# Swapping side chains on a minibinder for a mycobacterial antitoxin domain

A tryptophan near the target's C-terminus marks one end of a largely helical site, which runs past leucines and arginines to an N-terminal loop. The target is an antitoxin Xre/MbcA/ParS-like toxin-binding domain-containing protein from Mycobacteriales. All structures here are models, so every effect on binding is computed rather than measured.

Target: MAADDPLSQQRVLFLADVFSRAQLAKWIGVSPSQTSRWASGEERPGPAAAPALIDLEHVYSRARLVWGGDSARIWMESANAFLGGARPLDVLLTDGPARVLQALDAEMWGGAA

Starting binder: SEELERYIRMLERNIDEAVELYILAVEFLISLVEKYREAAASGEGSEEELERLREKIYNVIEYMSFLIYYMRMFLIPKLERMREALRREAS

The predicted pose of the binder on its target:
């Protein structure tokens, strides 16, 4: 039941503004037309995409505490030493949000727990 | 309906998350203000470091304001509308 996102239209509009519709579609692995139908409300993301979009919004919201403007987006898209050189965006899809949130904690507090 | 109940649960989770993020923002803001005060008082902080800390402080405050706006103007009103719709279904 975690796959159904009744707030998905607003979430997709927000994320597409941050990451562009093209990049968001590429990241999720869907067509740009499917992303457009999500943004218009004609369709909700399916069970694979909905959790990923929720996780992305959550992680980006945390990153926005540390960085303003485009810097949070750039951080998400850039190779990250805490993540072994992987991009936070990619780690989010493969491993979920926990490691990416740990990398953000390192940015906020200077690392170690 | 089950769909209305799912809407309500998701809105409640989003409100909880926004509150948690706000609390974290307060903690981070306190740490930034302490770092700024220490750097300014000690003379160890370069002008560049002081400016970087000010920018971070302003960013956190601005985002905290956004979080309150988002909860007050979107999440909470939508939750109340969905709860009312569910109550009407039950009658």
């Amino acid at each position: 039941m975690a796959a159904d996102d009744p707030l998905s239209q607003q979430r997709v509009l927000f994320l597409a503004d941050v990451f562009s519709r093209a990049q968001l579609a590429k990241w999720i692995g869907v067509s740009p037309s499917q992303t457009s139908r999500w943004a218009s409300g004609e369709e909700r993301p399916g069970p694979a995409a909905a959790p990923a979009l929720i996780d992305l919004e959550h992680v980006y919201s945390r990153a926005r505490l540390v960085w303003g403007g485009d810097s949070a987006r750039i951080w998400m898209e850039s190779a990250n030493a805490f993540l072994g050189g992987a991009r936070p965006l990619d780690v989010l899809l493969t491993d979920g949000p926990a490691r990416v949130l740990q990398a953000l904690d390192a940015e906020m507090w200077g690392g170690a727990a | 309906s089950e769909e209305l109940e799912r809407y309500i649960r998701m809105l409640e989770r989003n409100i909880d998350e926004a509150v948690e993020l706000y609390i974290l923002a307060v903690e981070f803001l306190i740490s930034l203000v302490e770092k700024y005060r220490e750097a300014a008082a000690s003379g160890e902080g370069s002008e560049e470091e002081l400016e970087r800390l000010r920018e971070k402080i302003y960013n956190v405050i601005e985002y905290m304001s956004f979080l309150i706006y988002y909860m007050r103007m979107f999440l909470i009103p939508k939750l109340e509308r969905m709860r009312e719709a569910l109550r009407r279904e039950a009658s």

The 91-residue binder meets the site with two helices. Each mutant is compared with the parent sequence, the best design up to that point.

## E3Q+L24F+E27V

Predicted affinity falls sharply with E3Q+L24F+E27V. In the parent, helix 1 uses Glu3 for a salt bridge to target Arg44, Leu24 to pack against target Arg62, Leu65 and Met108, and Glu27 to graze target Trp109. Glutamine removes a charge and phenylalanine adds bulk, but the mutant has no reliable pose to show which matters.

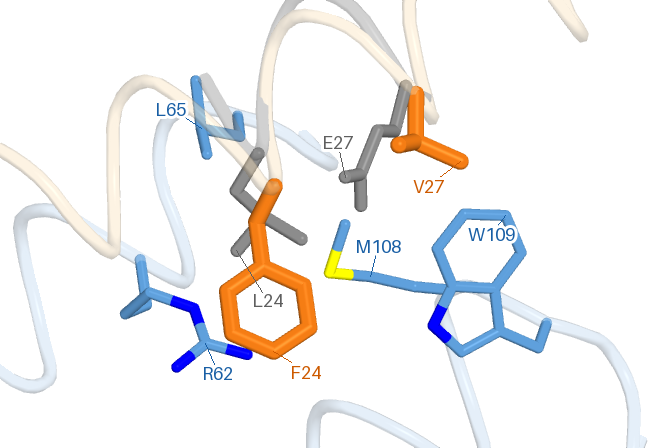
L24F and E27V beside target Arg62, Leu65, Met108 and Trp109, with old side chains gray, new ones orange and target residues blue. Only one of the repeated predictions is pictured each time, with dashes for its possible hydrogen bonds; the text follows the consensus of the predictions, so the two can differ.

## E27R+F28R

The E27R+F28R mutant ranks far worse, and the model cannot place it with confidence. Binder Phe28, on helix 1, had rested on target Leu65, Met108 and Trp109. Two adjacent arginines may be too much charge for this nonpolar patch, though either alone might behave differently.

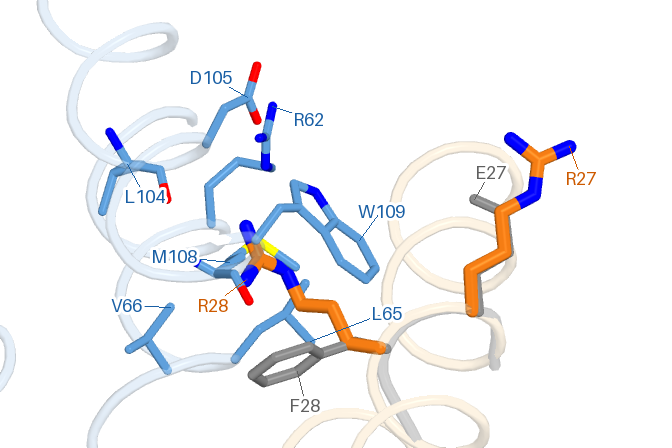
F28R and E27R near target Leu65, Met108 and Trp109.

## R6H+A25L

By the model, R6H+A25L is much less likely to bind, and its pose is uncertain. Histidine, short and mostly neutral, is a poor substitute in binder Arg6's salt bridge with target Asp4. Leucine may also crowd target Leu65, which binder Ala25 only brushed.

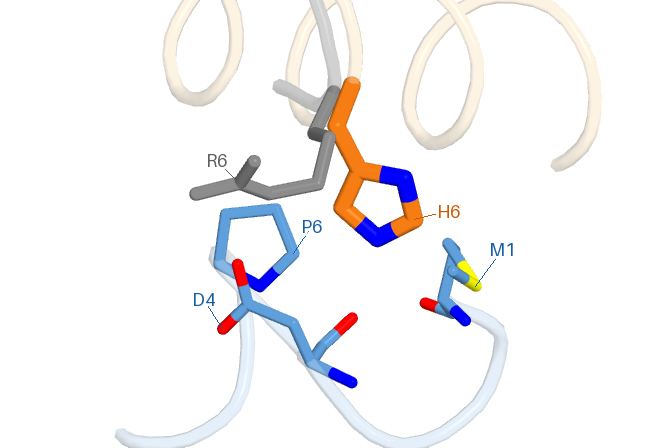
R6H near target Asp4 and Pro6.

## Y7R+L24A

Y7R+L24A is far inferior by the score, with no dependable placement. Binder Tyr7 had packed against target Pro6 and Arg44 and hydrogen-bonded to the latter, so an arginine here could meet repulsion. Alanine meanwhile removes most of binder Leu24's packing surface.

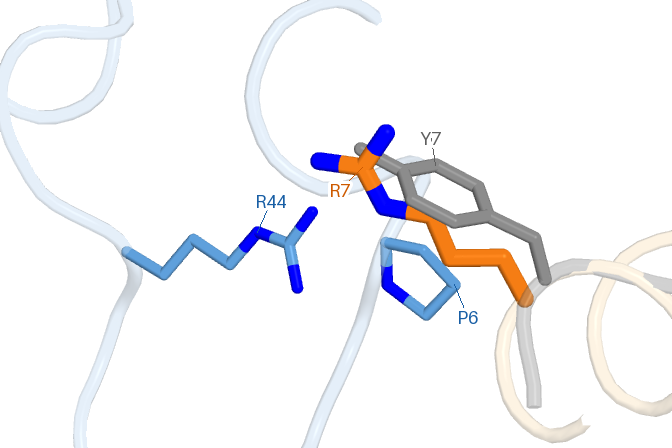
Y7R near target Pro6 and Arg44.

## L24F+E27V+N59Y

With L24F+E27V+N59Y, predicted affinity drops steeply and the pose is unresolved. Asn59, on binder helix 2, had hydrogen-bonded to the backbone of target Arg64 and Leu65, a geometry that tyrosine is unlikely to copy. However, L24F+E27V has already fared badly in other company, so tyrosine need not be responsible.

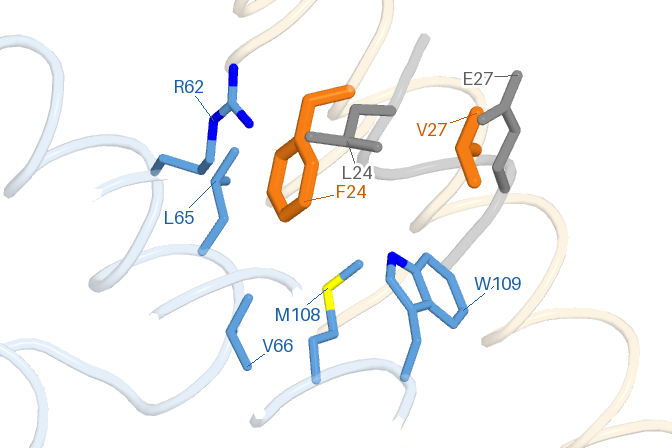
L24F and E27V near target Arg62, Leu65, Met108 and Trp109.

## L21R+E27D

L21R+E27D ranks much worse and yields no trustworthy complex. Binder Leu21, midway along helix 1, had packed against target Ser61, Arg62 and Leu65. Arginine would bring like charge toward that Arg62, a more plausible cost than shortening the binder's peripheral Glu27.

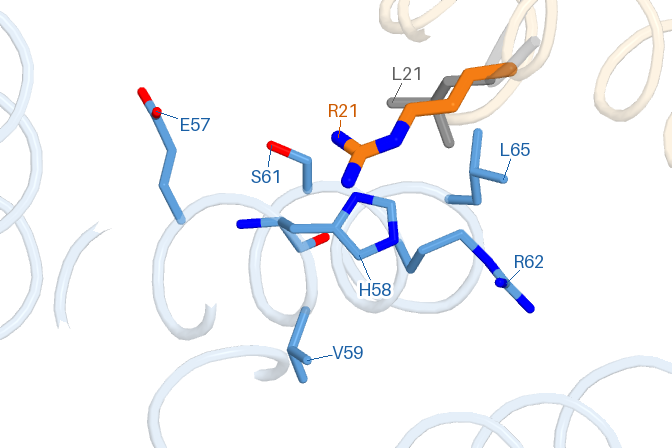
L21R near target Ser61, Arg62 and Leu65.

## E3R+A25G+K56M

Predicted affinity rises with E3R+A25G+K56M, which becomes the parent sequence. Binder Arg3 gives up the salt bridge to target Arg44 and finds no steady partner. Binder Gly25 and Met56 only skim target Leu65 and Val66, as their predecessors did. Binder Leu24 gains packing on target Trp109, perhaps because the helix settles differently, but the contacts do not say which swap helps.

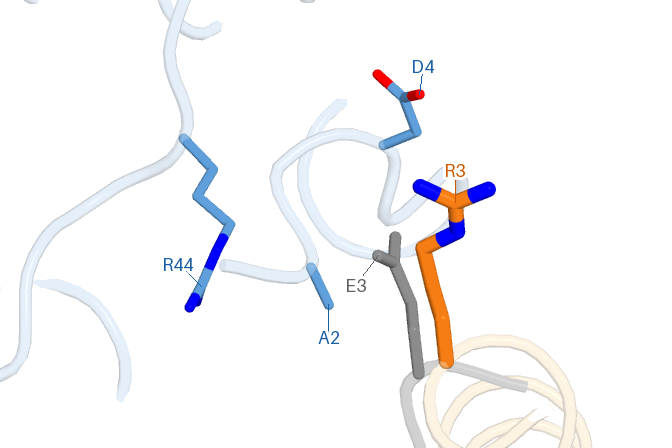
E3R near target Asp4 and Arg44.

## F28L+N59Q

F28L+N59Q is far less likely to bind, by the model, which finds no convincing pose. Leucine offers less surface than binder Phe28 did to target Leu65, Val66, Met108 and Trp109. Glutamine keeps binder Asn59's amide but extends it by a carbon, possibly misaligning its hydrogen bonds to the backbone of target Arg64, Leu65 and Gly68.

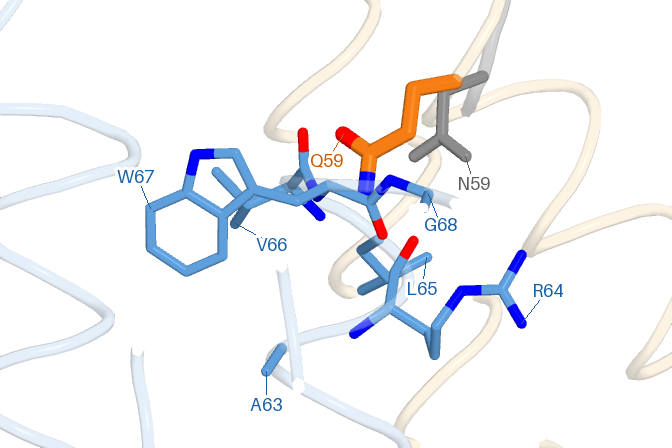
N59Q near target Arg64, Leu65, Trp67 and Gly68.

## L21Y+E27R

The score puts L21Y+E27R far below the parent, and its placement is doubtful. Tyrosine may be too large or polar for binder Leu21's place against target Ser61, Arg62 and Leu65. E27R, next to target Trp109, also appeared in an earlier poor mutant and remains a suspect.

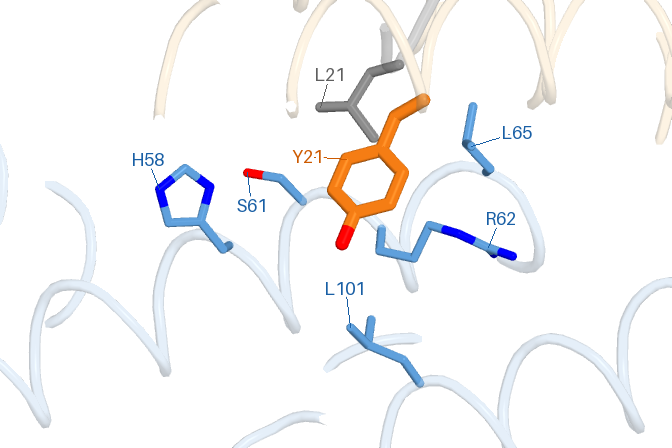
L21Y near target Ser61, Arg62 and Leu65.

## L24I+Y63T

L24I+Y63T ranks far worse, without a settled pose. Isoleucine branches closer to the backbone than binder Leu24 and may fit less well against target Leu65 and Met108. On helix 2, threonine puts a small polar group where binder Tyr63 packed against target Ser61, Arg64 and Leu65.

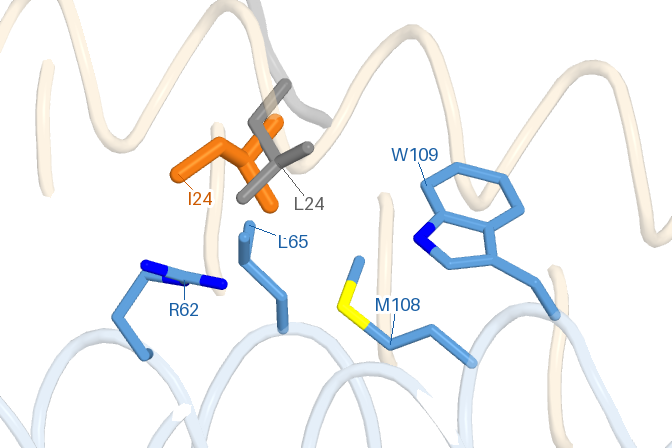
L24I near target Arg62, Leu65, Met108 and Trp109.

## E27L+Y70V

E27L+Y70V is inferior by the score, though it keeps a pose. Binder Leu27 grazes target Trp109 just as glutamate did, so the more hydrophobic side chain gains no real packing. Neither tyrosine nor valine at binder position 70 steadily touches the target. The contacts leave the decline unexplained.

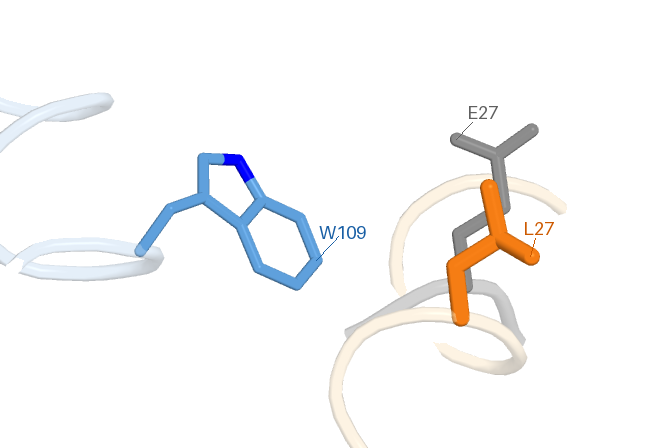
E27L beside target Trp109.

## K35E+Y63D

Predicted affinity plunges with K35E+Y63D, and no credible pose emerges. Binder Lys35 had only fleeting contact with target Ala112. The likelier cost is replacing binder Tyr63 with aspartate, whose charge would be expensive to bury beside target Leu65.

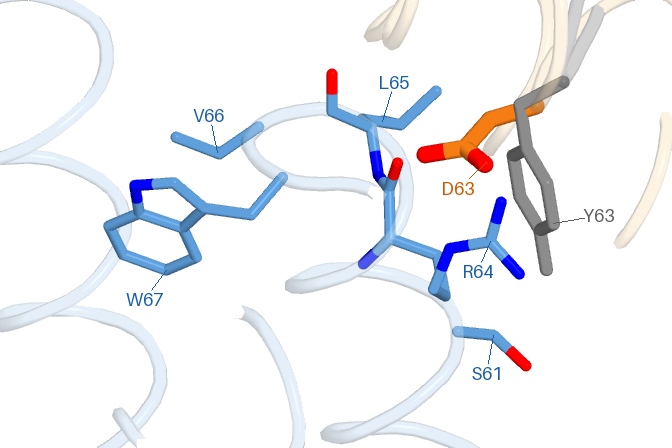
Y63D near target Ser61, Arg64 and Leu65.

## G25A+K35E+Y63N

G25A+K35E+Y63N also ranks far worse and cannot be placed reliably. Alanine restores the binder's starting residue near target Leu65, and K35E recurs. Asparagine is the third small polar replacement for binder Tyr63 in a poor mutant, suggesting that lost size or added polarity matters beyond charge alone.

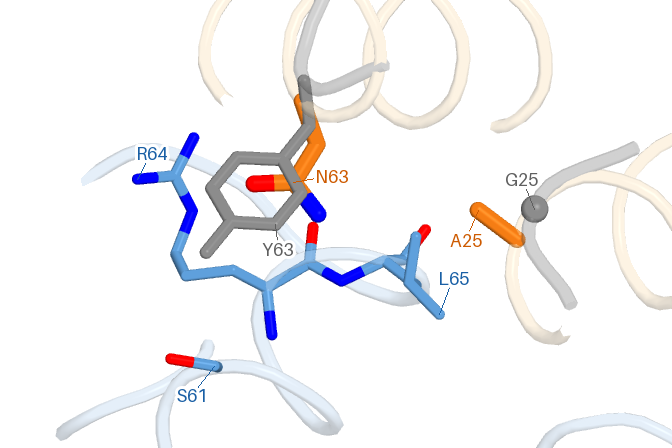
Y63N and G25A near target Ser61, Arg64 and Leu65.

## Y7E+F28R

By the model, Y7E+F28R is more likely to bind, and it takes over as the parent sequence. Binder Glu7 keeps tyrosine's packing on target Pro6 and adds a salt bridge to target Arg44, despite lying near the like-charged target Asp4. Binder Arg28 still packs against target Leu65, Met108 and Trp109, and now hydrogen-bonds to the backbone of the first two. Arginine can offer both a hydrocarbon stem and a hydrogen-bonding tip.

Elsewhere, binder Asn14, Phe74 and Leu75 gain contact with target Leu7 while binder Met10 loses it. Binder Leu24 slips off target Trp109, and binder Asn59 loses its bond to target Leu65. Neither swap is isolated, but F28R is evidently tolerated here, so its earlier poor showing may reflect E27R or the different parent.

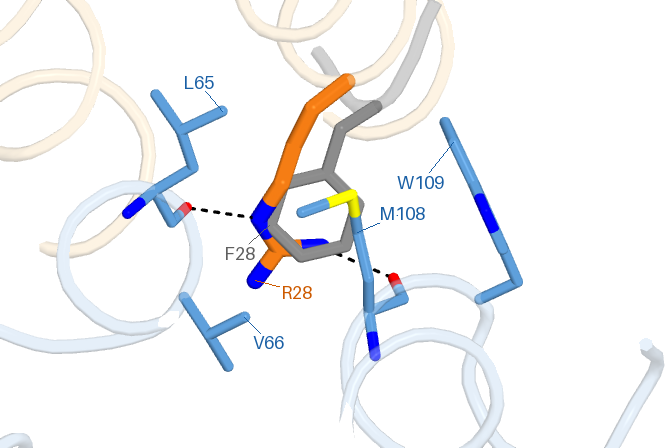
F28R near target Leu65, Val66, Met108 and Trp109.

## L24F+L75A

L24F+L75A is much inferior by the score, with no clear pose. Alanine would remove binder Leu75's new packing on target Leu7. Every mutant carrying L24F has fared this way, consistent with a ring fitting badly against target Arg62, Leu65 and Met108.

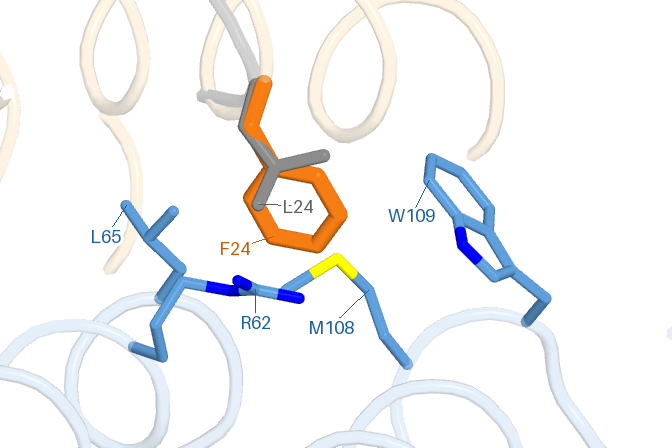
L24F near target Arg62, Leu65, Met108 and Trp109.

## E17M+Y63V

E17M+Y63V ranks better and is carried forward as the parent sequence. On helix 1, binder Met17 packs against target His58, which glutamate scarcely reached. Binder Val63 loses tyrosine's hydrogen bond to target Ser61 but packs against target Arg64 and Leu65. Valine is about the size of threonine, so this position may need nonpolar character more than bulk, although the two swaps share the credit.

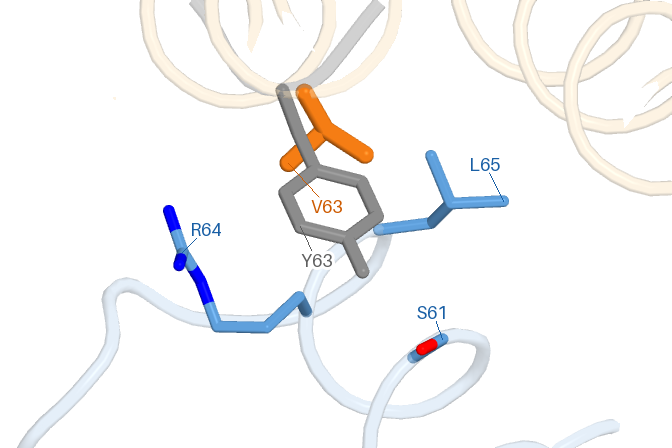
Y63V near target Ser61, Arg64 and Leu65.

## R6L+L21F+K35R

Predicted affinity falls with R6L+L21F+K35R. Binder Leu6 loses arginine's salt bridge and packing with target Asp4, a plausible cause. Binder Phe21 keeps leucine's three partners, and binder position 35 still has no steady contact. Binder Glu7 also stops packing on target Asp4 and Pro6, and binder Met17 leaves target His58.

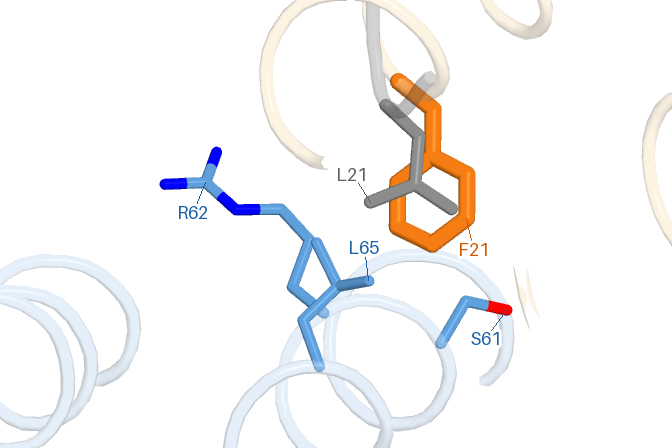
L21F near target Ser61, Arg62 and Leu65.

## What this target wants from a binder

The best design carries E3R+Y7E+E17M+A25G+F28R+K56M+Y63V. It ranks far better than the start, and its modeled interface is confident.

Final binder: SERLEREIRMLERNIDMAVELYILGVERLISLVEKYREAAASGEGSEEELERLREMIYNVIEVMSFLIYYMRMFLIPKLERMREALRREAS

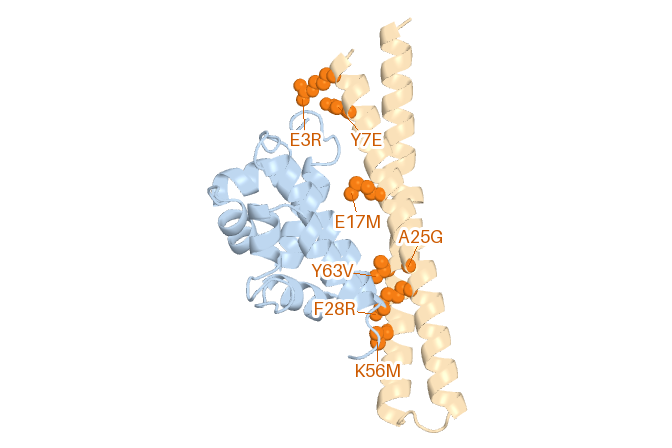
The final complex, with the target pale blue, the binder pale orange and side chains that differ from the start as orange spheres.

The predictions favor nonpolar packing around target Leu65, supplied by binder Leu21, Leu24, Val60 and Val63, with binder Met17 against target His58. Beside this core, they favor hydrogen bonds to the target backbone from the binder's long Arg28 and short Asn59.

At the target's N-terminal loop, the favored binder covers Pro6 and Leu7 with residues including Met10, Leu11, Phe74 and Leu75. It also matches charges, pairing binder Arg6 with target Asp4 and binder Glu7 with target Arg44.

Since swaps always come in groups, the cautions are inferences. In the binder, the predictions weigh against replacing Leu24, Arg6 or Asn59, against charged or aromatic residues at 21, against small polar residues at 63, and against arginine at 7 or 27.